User: A tyrosine stands out among the helices of this site, on the Rap1a immunity protein domain-containing protein from Marinovum sp.

Target: MKKILTSISLSIFAAQACAMTIDQFEKILTQEEQEFYLVGLADGIVMGNAVNAAFGNPVDMCIPANMTIGGAVVMNSESEKFQAIATTVKFSKEAMRLETNKSNQVAVSVYFGLRRLFPCR

Starting 92-residue minibinder: SNKKLYALIFSYFGQLDALIVLAEKADPKNPKHMKLLGALIKALYQKIDEIMEEMEKEGFSEEDIQKVKDLLEEGLTEHIEEAIEIIKKKES

Backbone model:
Amino acid sequence: MKKILTSISLSIFAAQACAMTIDQFEKILTQEEQEFYLVGLADGIVMGNAVNAAFGNPVDMCIPANMTIGGAVVMNSESEKFQAIATTVKFSKEAMRLETNKSNQVAVSVYFGLRRLFPCR
Amino acid sequence: SNKKLYALIFSYFGQLDALIVLAEKADPKNPKHMKLLGALIKALYQKIDEIMEEMEKEGFSEEDIQKVKDLLEEGLTEHIEEAIEIIKKKES
């Protein structure tokens, strides 16, 4: 049963050649799946921002030093990992909700929403 | 556990979609941007390996593991091809 459900879920994701729309995200994913997706998405986006900073390139967003968005994978403390996940999910959802057109992609909406929530200036 | 496997798979899909966003922002004439995209692609292949290892720990058959691997790699290949097309349009 669990293997069949896993295979069905993976088949749905594998059939998507492009990034998931907000409408698809809301209709297809369970709440827990949505949260895991957003963690992975934010990790990738923030990795890009961190690499730009390291190479002296302009950063796309300025996340406060006392806030952890992304990077939970490198944390050793389960308490710190849980807090980073919760913060990442919270602000990724806030960023996504700034987009009113549900035909837009989650990834694009979260990216631009995070830039709006955490401007550099 | 199955919770860890779901976490790996769905975070992989999120990180996969980040590749498209970063390709859209990349300057193809900036080699640091191209290196970032390459590093993300490498990280995505490593995440696939982590998913396969977790499936082994959970006791999935080799047949099921190979099916999942093929699906994940197909999705990654399609996203890499899309990222390349995005970058090519900027060079035109």
């Amino acid at each position: 049963m669990k293997k069949i459900l896993t295979s069905i879920s993976l088949s749905i994701f594998a059939a998507q050649a492009c990034a998931m729309t907000i409408d698809q995200f809301e209709k297809i994913l369970t709440q827990e799946e949505q949260e895991f997706y957003l963690v992975g998405l934010a990790d990738g986006i923030v990795m890009g921002n961190a690499v730009n900073a390291a190479f002296g390139n302009p950063v796309d967003m300025c996340i406060p030093a006392n806030m952890t968005i992304g990077g939970a994978v490198v944390m050793n403390s389960e308490s710190e990992k849980f807090q980073a996940i919760a913060t990442t999910v919270k602000f990724s959802k806030e960023a996504m909700r700034l987009e009113t057109n549900k035909s837009n992609q989650v990834a694009v909406s979260v990216y631009f929403g995070l830039r709006r929530l955490f401007p550099c200036r | 556990s199955n919770k860890k496997l779901y976490a790996l798979i769905f975070s992989y899909f999120g990180q996969l979609d980040a590749l498209i966003v970063l390709a859209e922002k990349a300057d193809p004439k900036n080699p640091k941007h191209m290196k970032l995209l390459g590093a993300l692609i490498k990280a995505l292949y490593q995440k696939i390996d982590e998913i396969m290892e977790e499936m082994e720990k959970e006791g999935f058959s080799e047949e099921d593991i190979q099916k999942v691997k093929d699906l994940l790699e197909e999705g990654l290949t399609e996203h890499i091809e899309e990222a390349i097309e995005i970058i090519k349009k900027k060079e035109s």

How does the binder meet it?

Expert: That tyrosine, target Y37, hydrogen-bonds to binder D17. The binder's first helix also covers target F36, G40, G44 and Y111, while its second lies against target M47, V51 and F55. Every structure and outcome here is a model's prediction, not a measurement. Each variant modifies the incumbent, the best binder so far, and is judged against it.

User: What does F10->L/H79->F do?

Expert: It is predicted to weaken binding. In the first helix, leucine keeps target E33 and F36 and adds Y37, but loses target F13 and L29. Binder F79, in the third helix, leans on target Q16. Either replacement could be responsible.

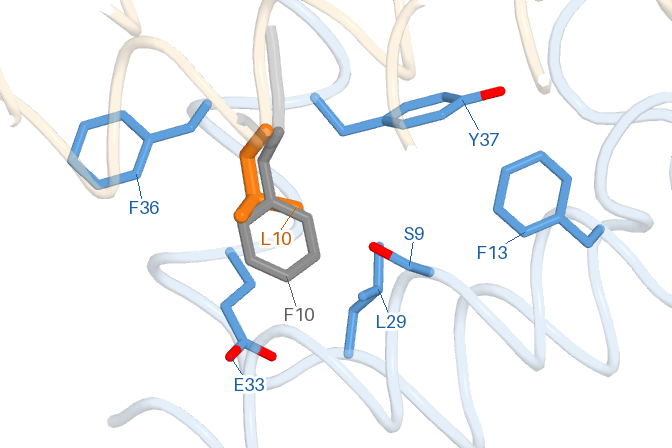
F10->L near target F13, E33, F36 and Y37, with the old side chain gray, the new orange and target residues blue. Dashes in these pictures mark polar contacts in a single prediction; a bond that most other predictions lack is treated as absent in the text.

User: And D17->E/A18->F?

Expert: Computed binding goes down sharply, and the model cannot place the binder reliably. Binder A18 sat against target G44, where a ring may not fit, and the longer glutamate may misalign the hydrogen bond to target Y37.

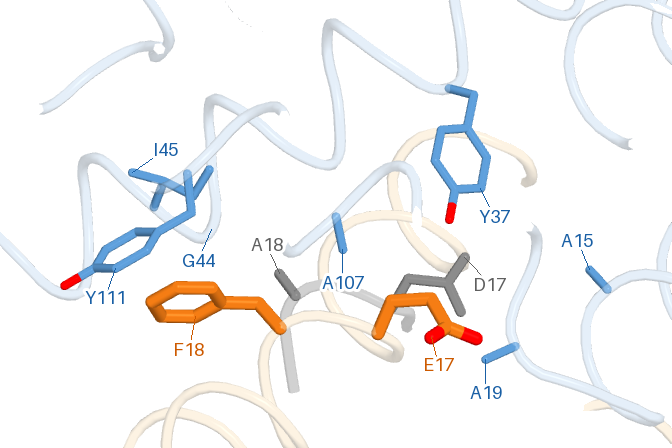
D17->E/A18->F with target A19, Y37 and G44.

User: How about I9->M/F10->W/L71->Y?

Expert: This variant is inferior by the score. Binder M9 and Y71 both engage target F13, while tryptophan trades that residue for target I12 and Y37. The contacts don't explain the decline.

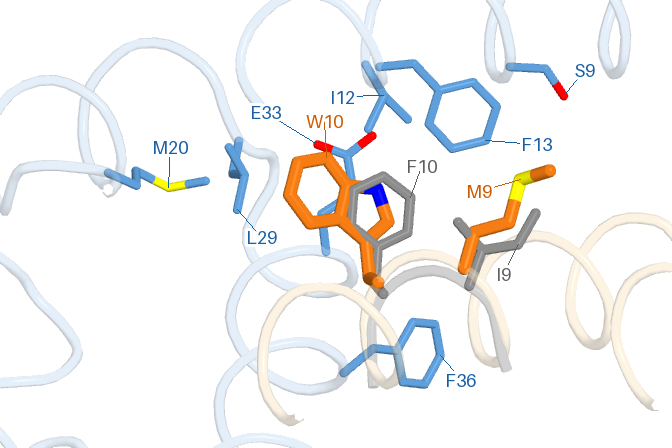
F10->W and I9->M near target I12, F13 and F36.

User: What about F10->W/D17->V/L22->V/L40->V?

Expert: Predicted binding is far weaker, with no dependable bound structure. Valine cannot reproduce binder D17's hydrogen bond, and shortening binder L40 may pull it off target M47, but neither effect is isolated.

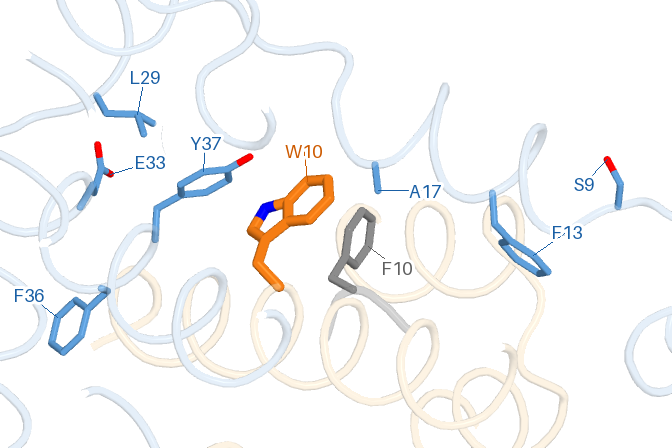
F10->W beside target L29, E33, F36 and Y37.

User: And F10->V/D17->Y?

Expert: The pair is predicted to impair binding severely, again leaving the placement uncertain. Every variant replacing binder D17 shares this result, suggesting that its short carboxylate suits target Y37, though it never changes alone.

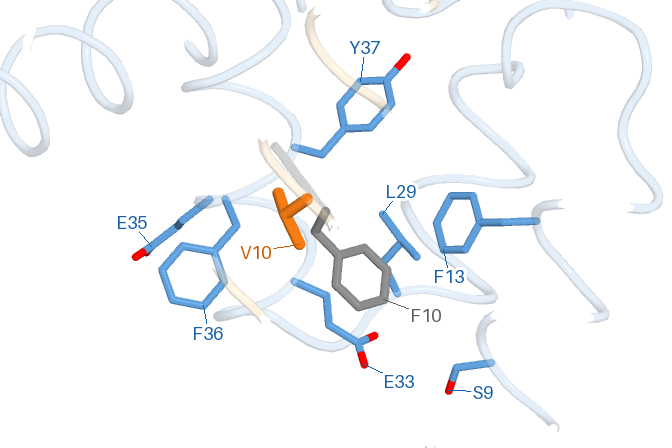
F10->V laid onto the earlier design's pose, near target F13, F36 and Y37.

User: What comes of F10->A/L72->V?

Expert: Computed binding goes up greatly, making this the incumbent. Of the phenylalanine's partners, alanine keeps only target F36, and third-helix V72 has no lasting target contact. The binder shifts: its Q15 forms a backbone hydrogen bond with target G40, and its L22 reaches target Y111. Removing bulk may let the helix settle differently, though credit belongs to the pair.

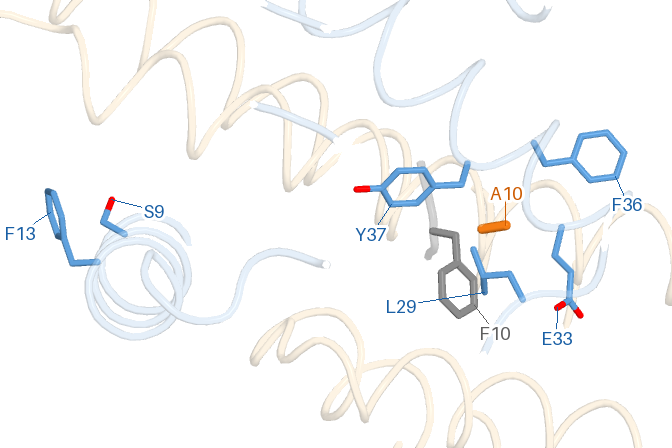
F10->A beside target L29, E33 and F36.

User: How does Y6->R/V21->L fare?

Expert: Predicted binding is essentially unchanged, so neither replacement stays. Arginine gives an idle position a salt bridge to target E33, while leucine keeps target V108 and Y111 but loses A107. Gains and losses may cancel.

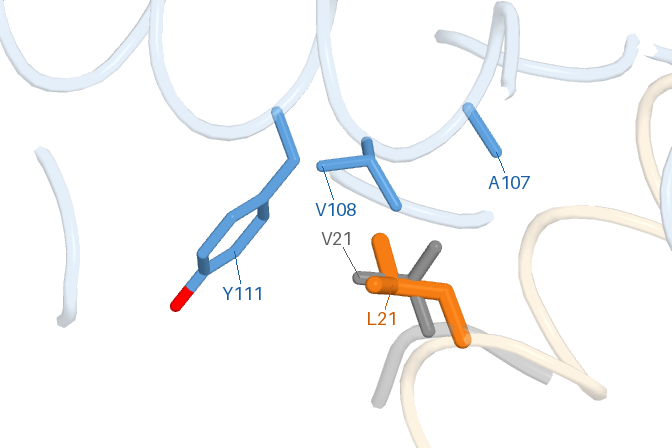
V21->L with target A107, V108 and Y111.

User: And F13->R/K25->L/L71->K?

Expert: It is far inferior by the score. Binder R13 keeps target Y37 and hydrogen-bonds to target I12's backbone, L25 keeps target Y111, and K71 merely grazes target L10. The binder moves, and its A18 leaves target L41. Arginine may suit its largely nonpolar surroundings poorly.

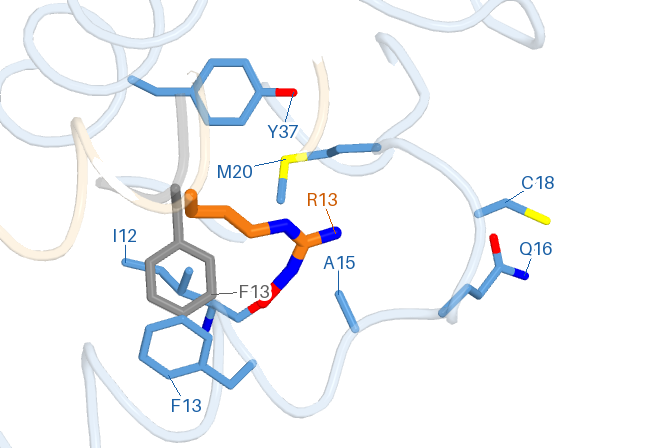
F13->R among target I12, F13, M20 and Y37.

User: What about F13->L/E24->T/L76->F/I80->M?

Expert: These are predicted to weaken binding. Binder L13 adds target M20, T24 trades target Q16 for I12, and F76 reaches target K3 and C18, but M80 lets go of target L29. The binder also shifts and loses its backbone bond to target G40, perhaps outweighing the additions.

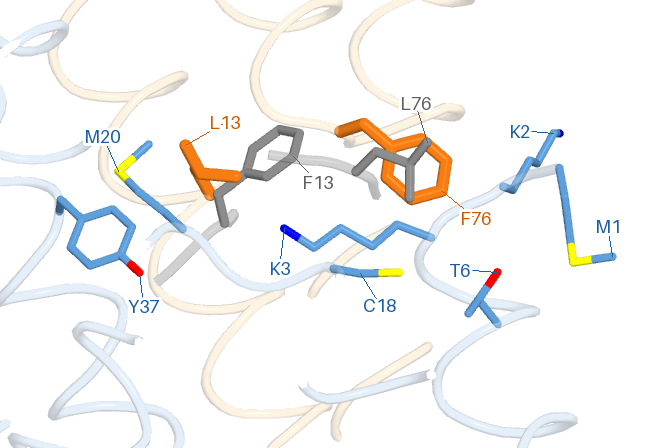
L76->F and F13->L with target K3, C18, M20 and Y37.

User: And A7->L/T77->N?

Expert: Computed binding goes down steeply. Leucine touches target F36 as alanine did, but third-helix N77 loses threonine's hydrogen bonds to the backbone of target C18 and M20. That loss, or leucine's bulk, may drive the accompanying shift, which separates binder F13 from target Y37.

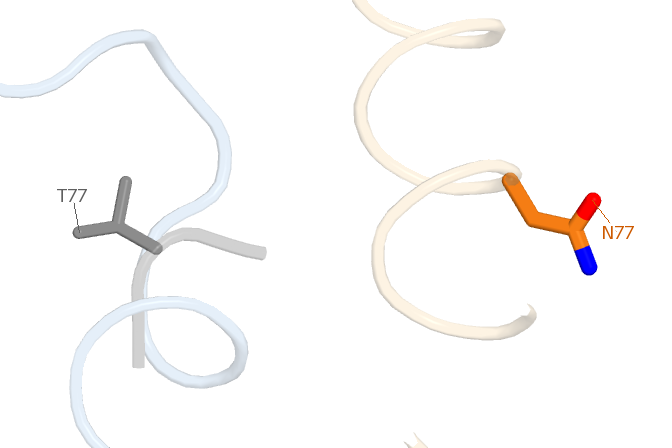
T77->N, with the old binder laid onto the new pose and no target residue near enough to draw.

User: What does A10->R/A18->S/E24->M/L40->M do?

Expert: The score stays about level. Binder R10 forms a salt bridge with target E33, and S18 keeps target L41 and G44. Binder M24 meets target A15, and M40 retains target M47, while the third helix sheds contacts. Position 10 apparently tolerates a long, flexible side chain.

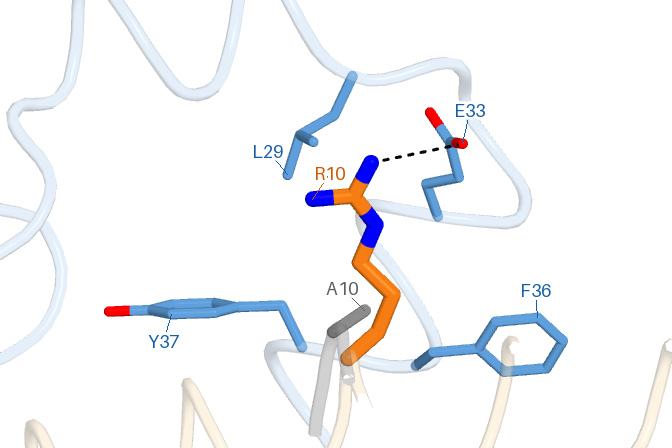
A10->R near target E33, F36 and Y37.

User: How about Y6->R/K32->D/K35->F/L40->I?

Expert: This is predicted to strengthen binding and becomes the incumbent. In the second helix, D32 hydrogen-bonds to target N57 and joins binder F35 against target F55, plausibly a good partner for another ring. Binder I40 covers target G44 and M47, and R6 pairs with target E33. The binder also shifts, and no single replacement can claim the gain.

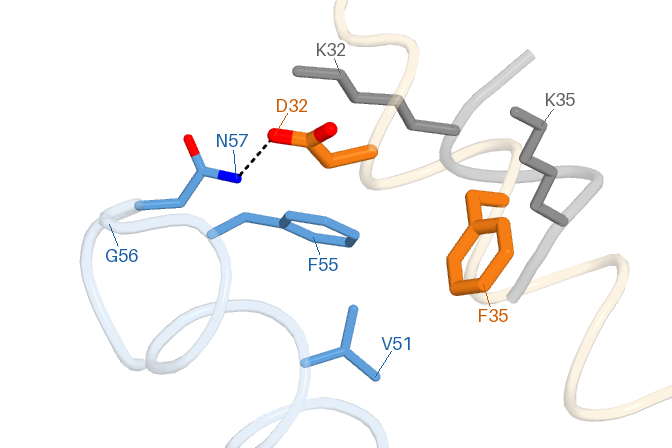
K32->D/K35->F beside target V51, F55 and N57.

User: And S11->Q/D32->K?

Expert: Predicted binding weakens greatly. Serine only brushed the target, whereas glutamine presses into target F36, V39 and G40, possibly crowding the helices. Lysine swaps the hydrogen bond to target N57 for one to target F55's backbone. Earlier incumbents carried that lysine, which casts some suspicion on glutamine.

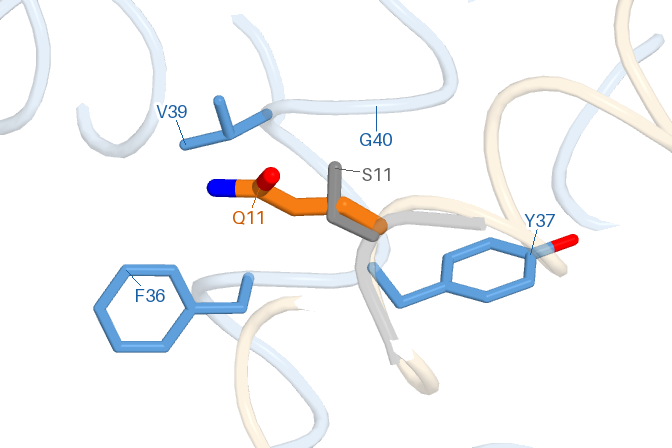
S11->Q against target F36, V39 and G40.

User: What about K3->D/F60->Y/D64->S/L71->R?

Expert: Computed binding hardly moves. Binder D3 turns a salt bridge with target E32 into a like-charge encounter. Possibly compensating, loop residue Y60 spreads over target K3, I4 and L5, binder S64 hydrogen-bonds to target L5's backbone, and binder R71 meets target F13.

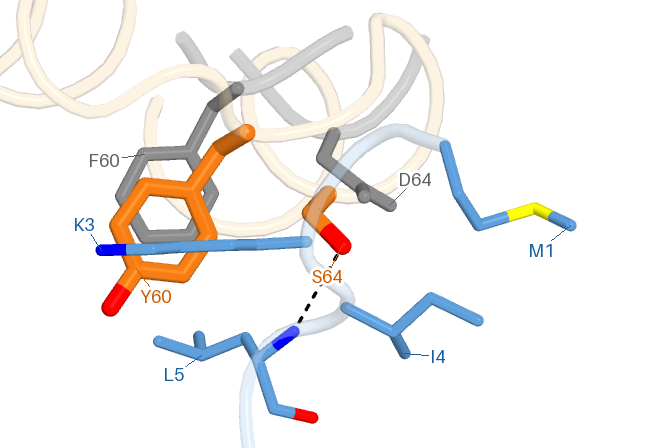
F60->Y and D64->S with target K3, I4 and L5.

User: And A10->I/S11->G/D64->E/L71->K?

Expert: It ties with the incumbent, roughly, by the score. Binder I10 adds target I8 and Y37, G11 and E64 stay in faint contact, and K71 reaches target F13. Binder F13 and A18 lose contacts, perhaps offsetting this.

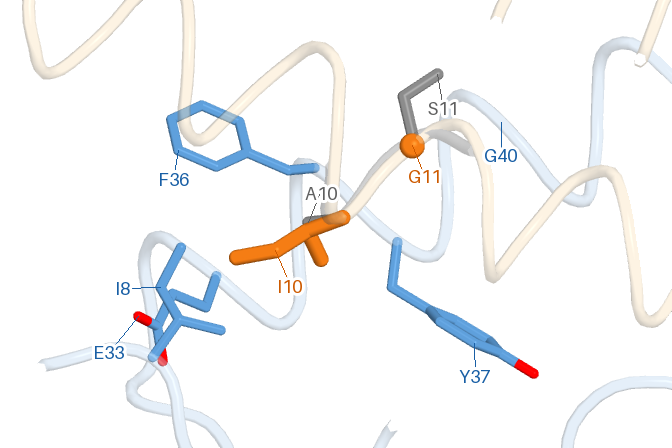
A10->I/S11->G near target I8, F36, Y37 and G40.

User: What comes of A10->E/I40->V/L71->T/E78->F?

Expert: The variant is predicted to impair binding greatly. Binder E10 sits beside target E33, so repulsion is a plausible cause. In the shifted complex, binder V40 also loses target G44 and scarcely reaches M47, T71 meets target L10, and F78 finds no steady partner.

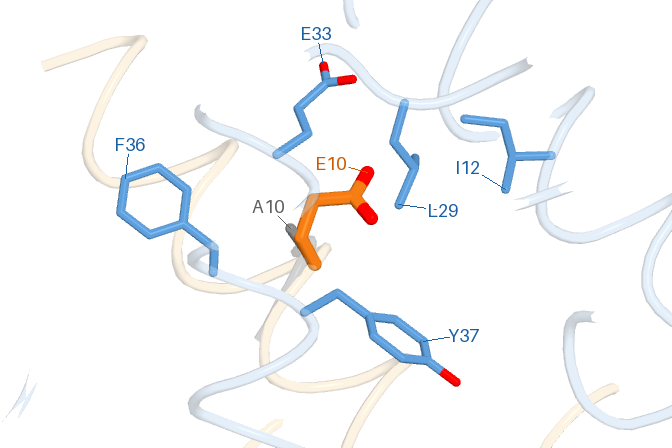
A10->E beside target E33, F36 and Y37.

User: How does A10->G/F13->M/I20->V/N30->M fare?

Expert: Computed binding goes down. Glycine keeps only a faint touch on target F36 and may loosen the helix. Binder M13 adds target L10, F13 and A14, and M30 meets target N57, but V20 makes no steady contact and binder Q15 slips off target G40.

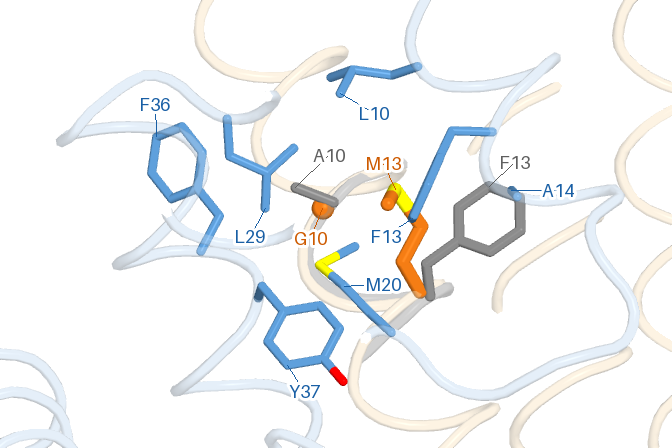
F13->M and A10->G with target L10, F13, F36 and Y37.

User: And S11->E/D32->E/L71->K?

Expert: It is inferior by the score. Binder E11 approaches target D43 and probably repels it. Binder E32 lacks aspartate's hydrogen bond to target N57, and binder F35 leaves target F55. Binder K71 touches target F13, as it did in a neutral variant.

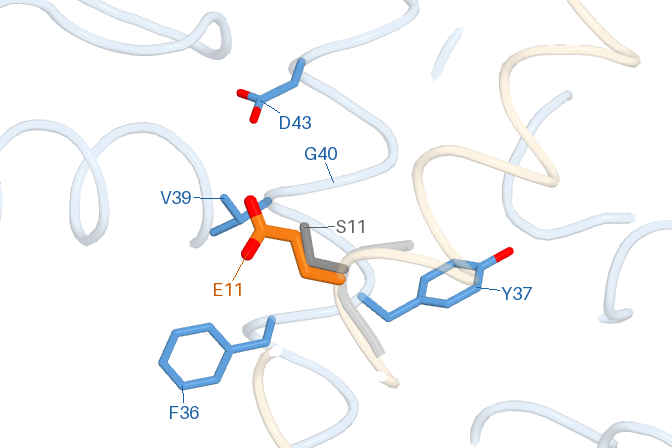
S11->E near target F36, G40 and D43.

User: What about R6->K/A7->N/H33->D?

Expert: These are predicted to improve binding, and all are kept. Binder K6 gives up the salt bridge to target E33 for a hydrogen bond to target S7's backbone. Binder N7 keeps target F36 and hydrogen-bonds to target E32, while D33 loses histidine's bond to target N52. The new polar contacts may outweigh the lost ones.

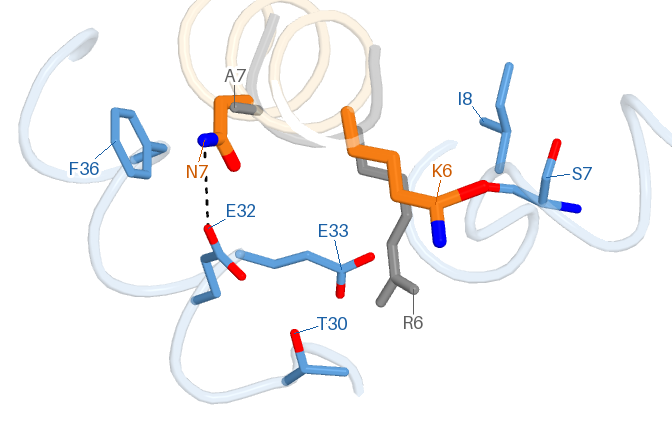
R6->K and A7->N with target S7, I8, E32 and F36.

User: Which design is best overall?

Expert: This last incumbent, whose predicted binding is far stronger than the start's, with a confidently modelled interface. It carries Y6->K/A7->N/F10->A/K32->D/H33->D/K35->F/L40->I/L72->V.

Final sequence: SNKKLKNLIASYFGQLDALIVLAEKADPKNPDDMFLLGAIIKALYQKIDEIMEEMEKEGFSEEDIQKVKDLVEEGLTEHIEEAIEIIKKKES

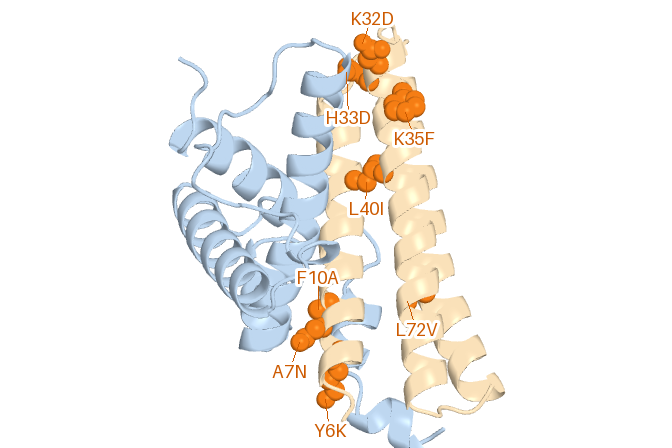
The final complex, target pale blue and binder pale orange, with side chains that differ from the start as orange spheres.

User: What does this target want from a binder?

Expert: The predictions favor a close-lying first helix, with D17 hydrogen-bonded to target Y37, small residues at binder positions 11 and 18 facing target G40 and G44, and hydrophobic F13 and V21 against the target's F13 and Y111 patches. Alanine suits binder position 10, though arginine and isoleucine appear tolerated. Binder K3, K6 and N7 supply polar partners for target E32 and S7.

On the second helix, they favor D32 for target N57, an aromatic at 35 for target F55, and branched hydrophobics at 36 and 40. They disfavor replacing binder D17, large rings at 10 or 18, and acids at 10 or 11, near target E33 and D43. Since replacements always come in groups, each preference is an inference.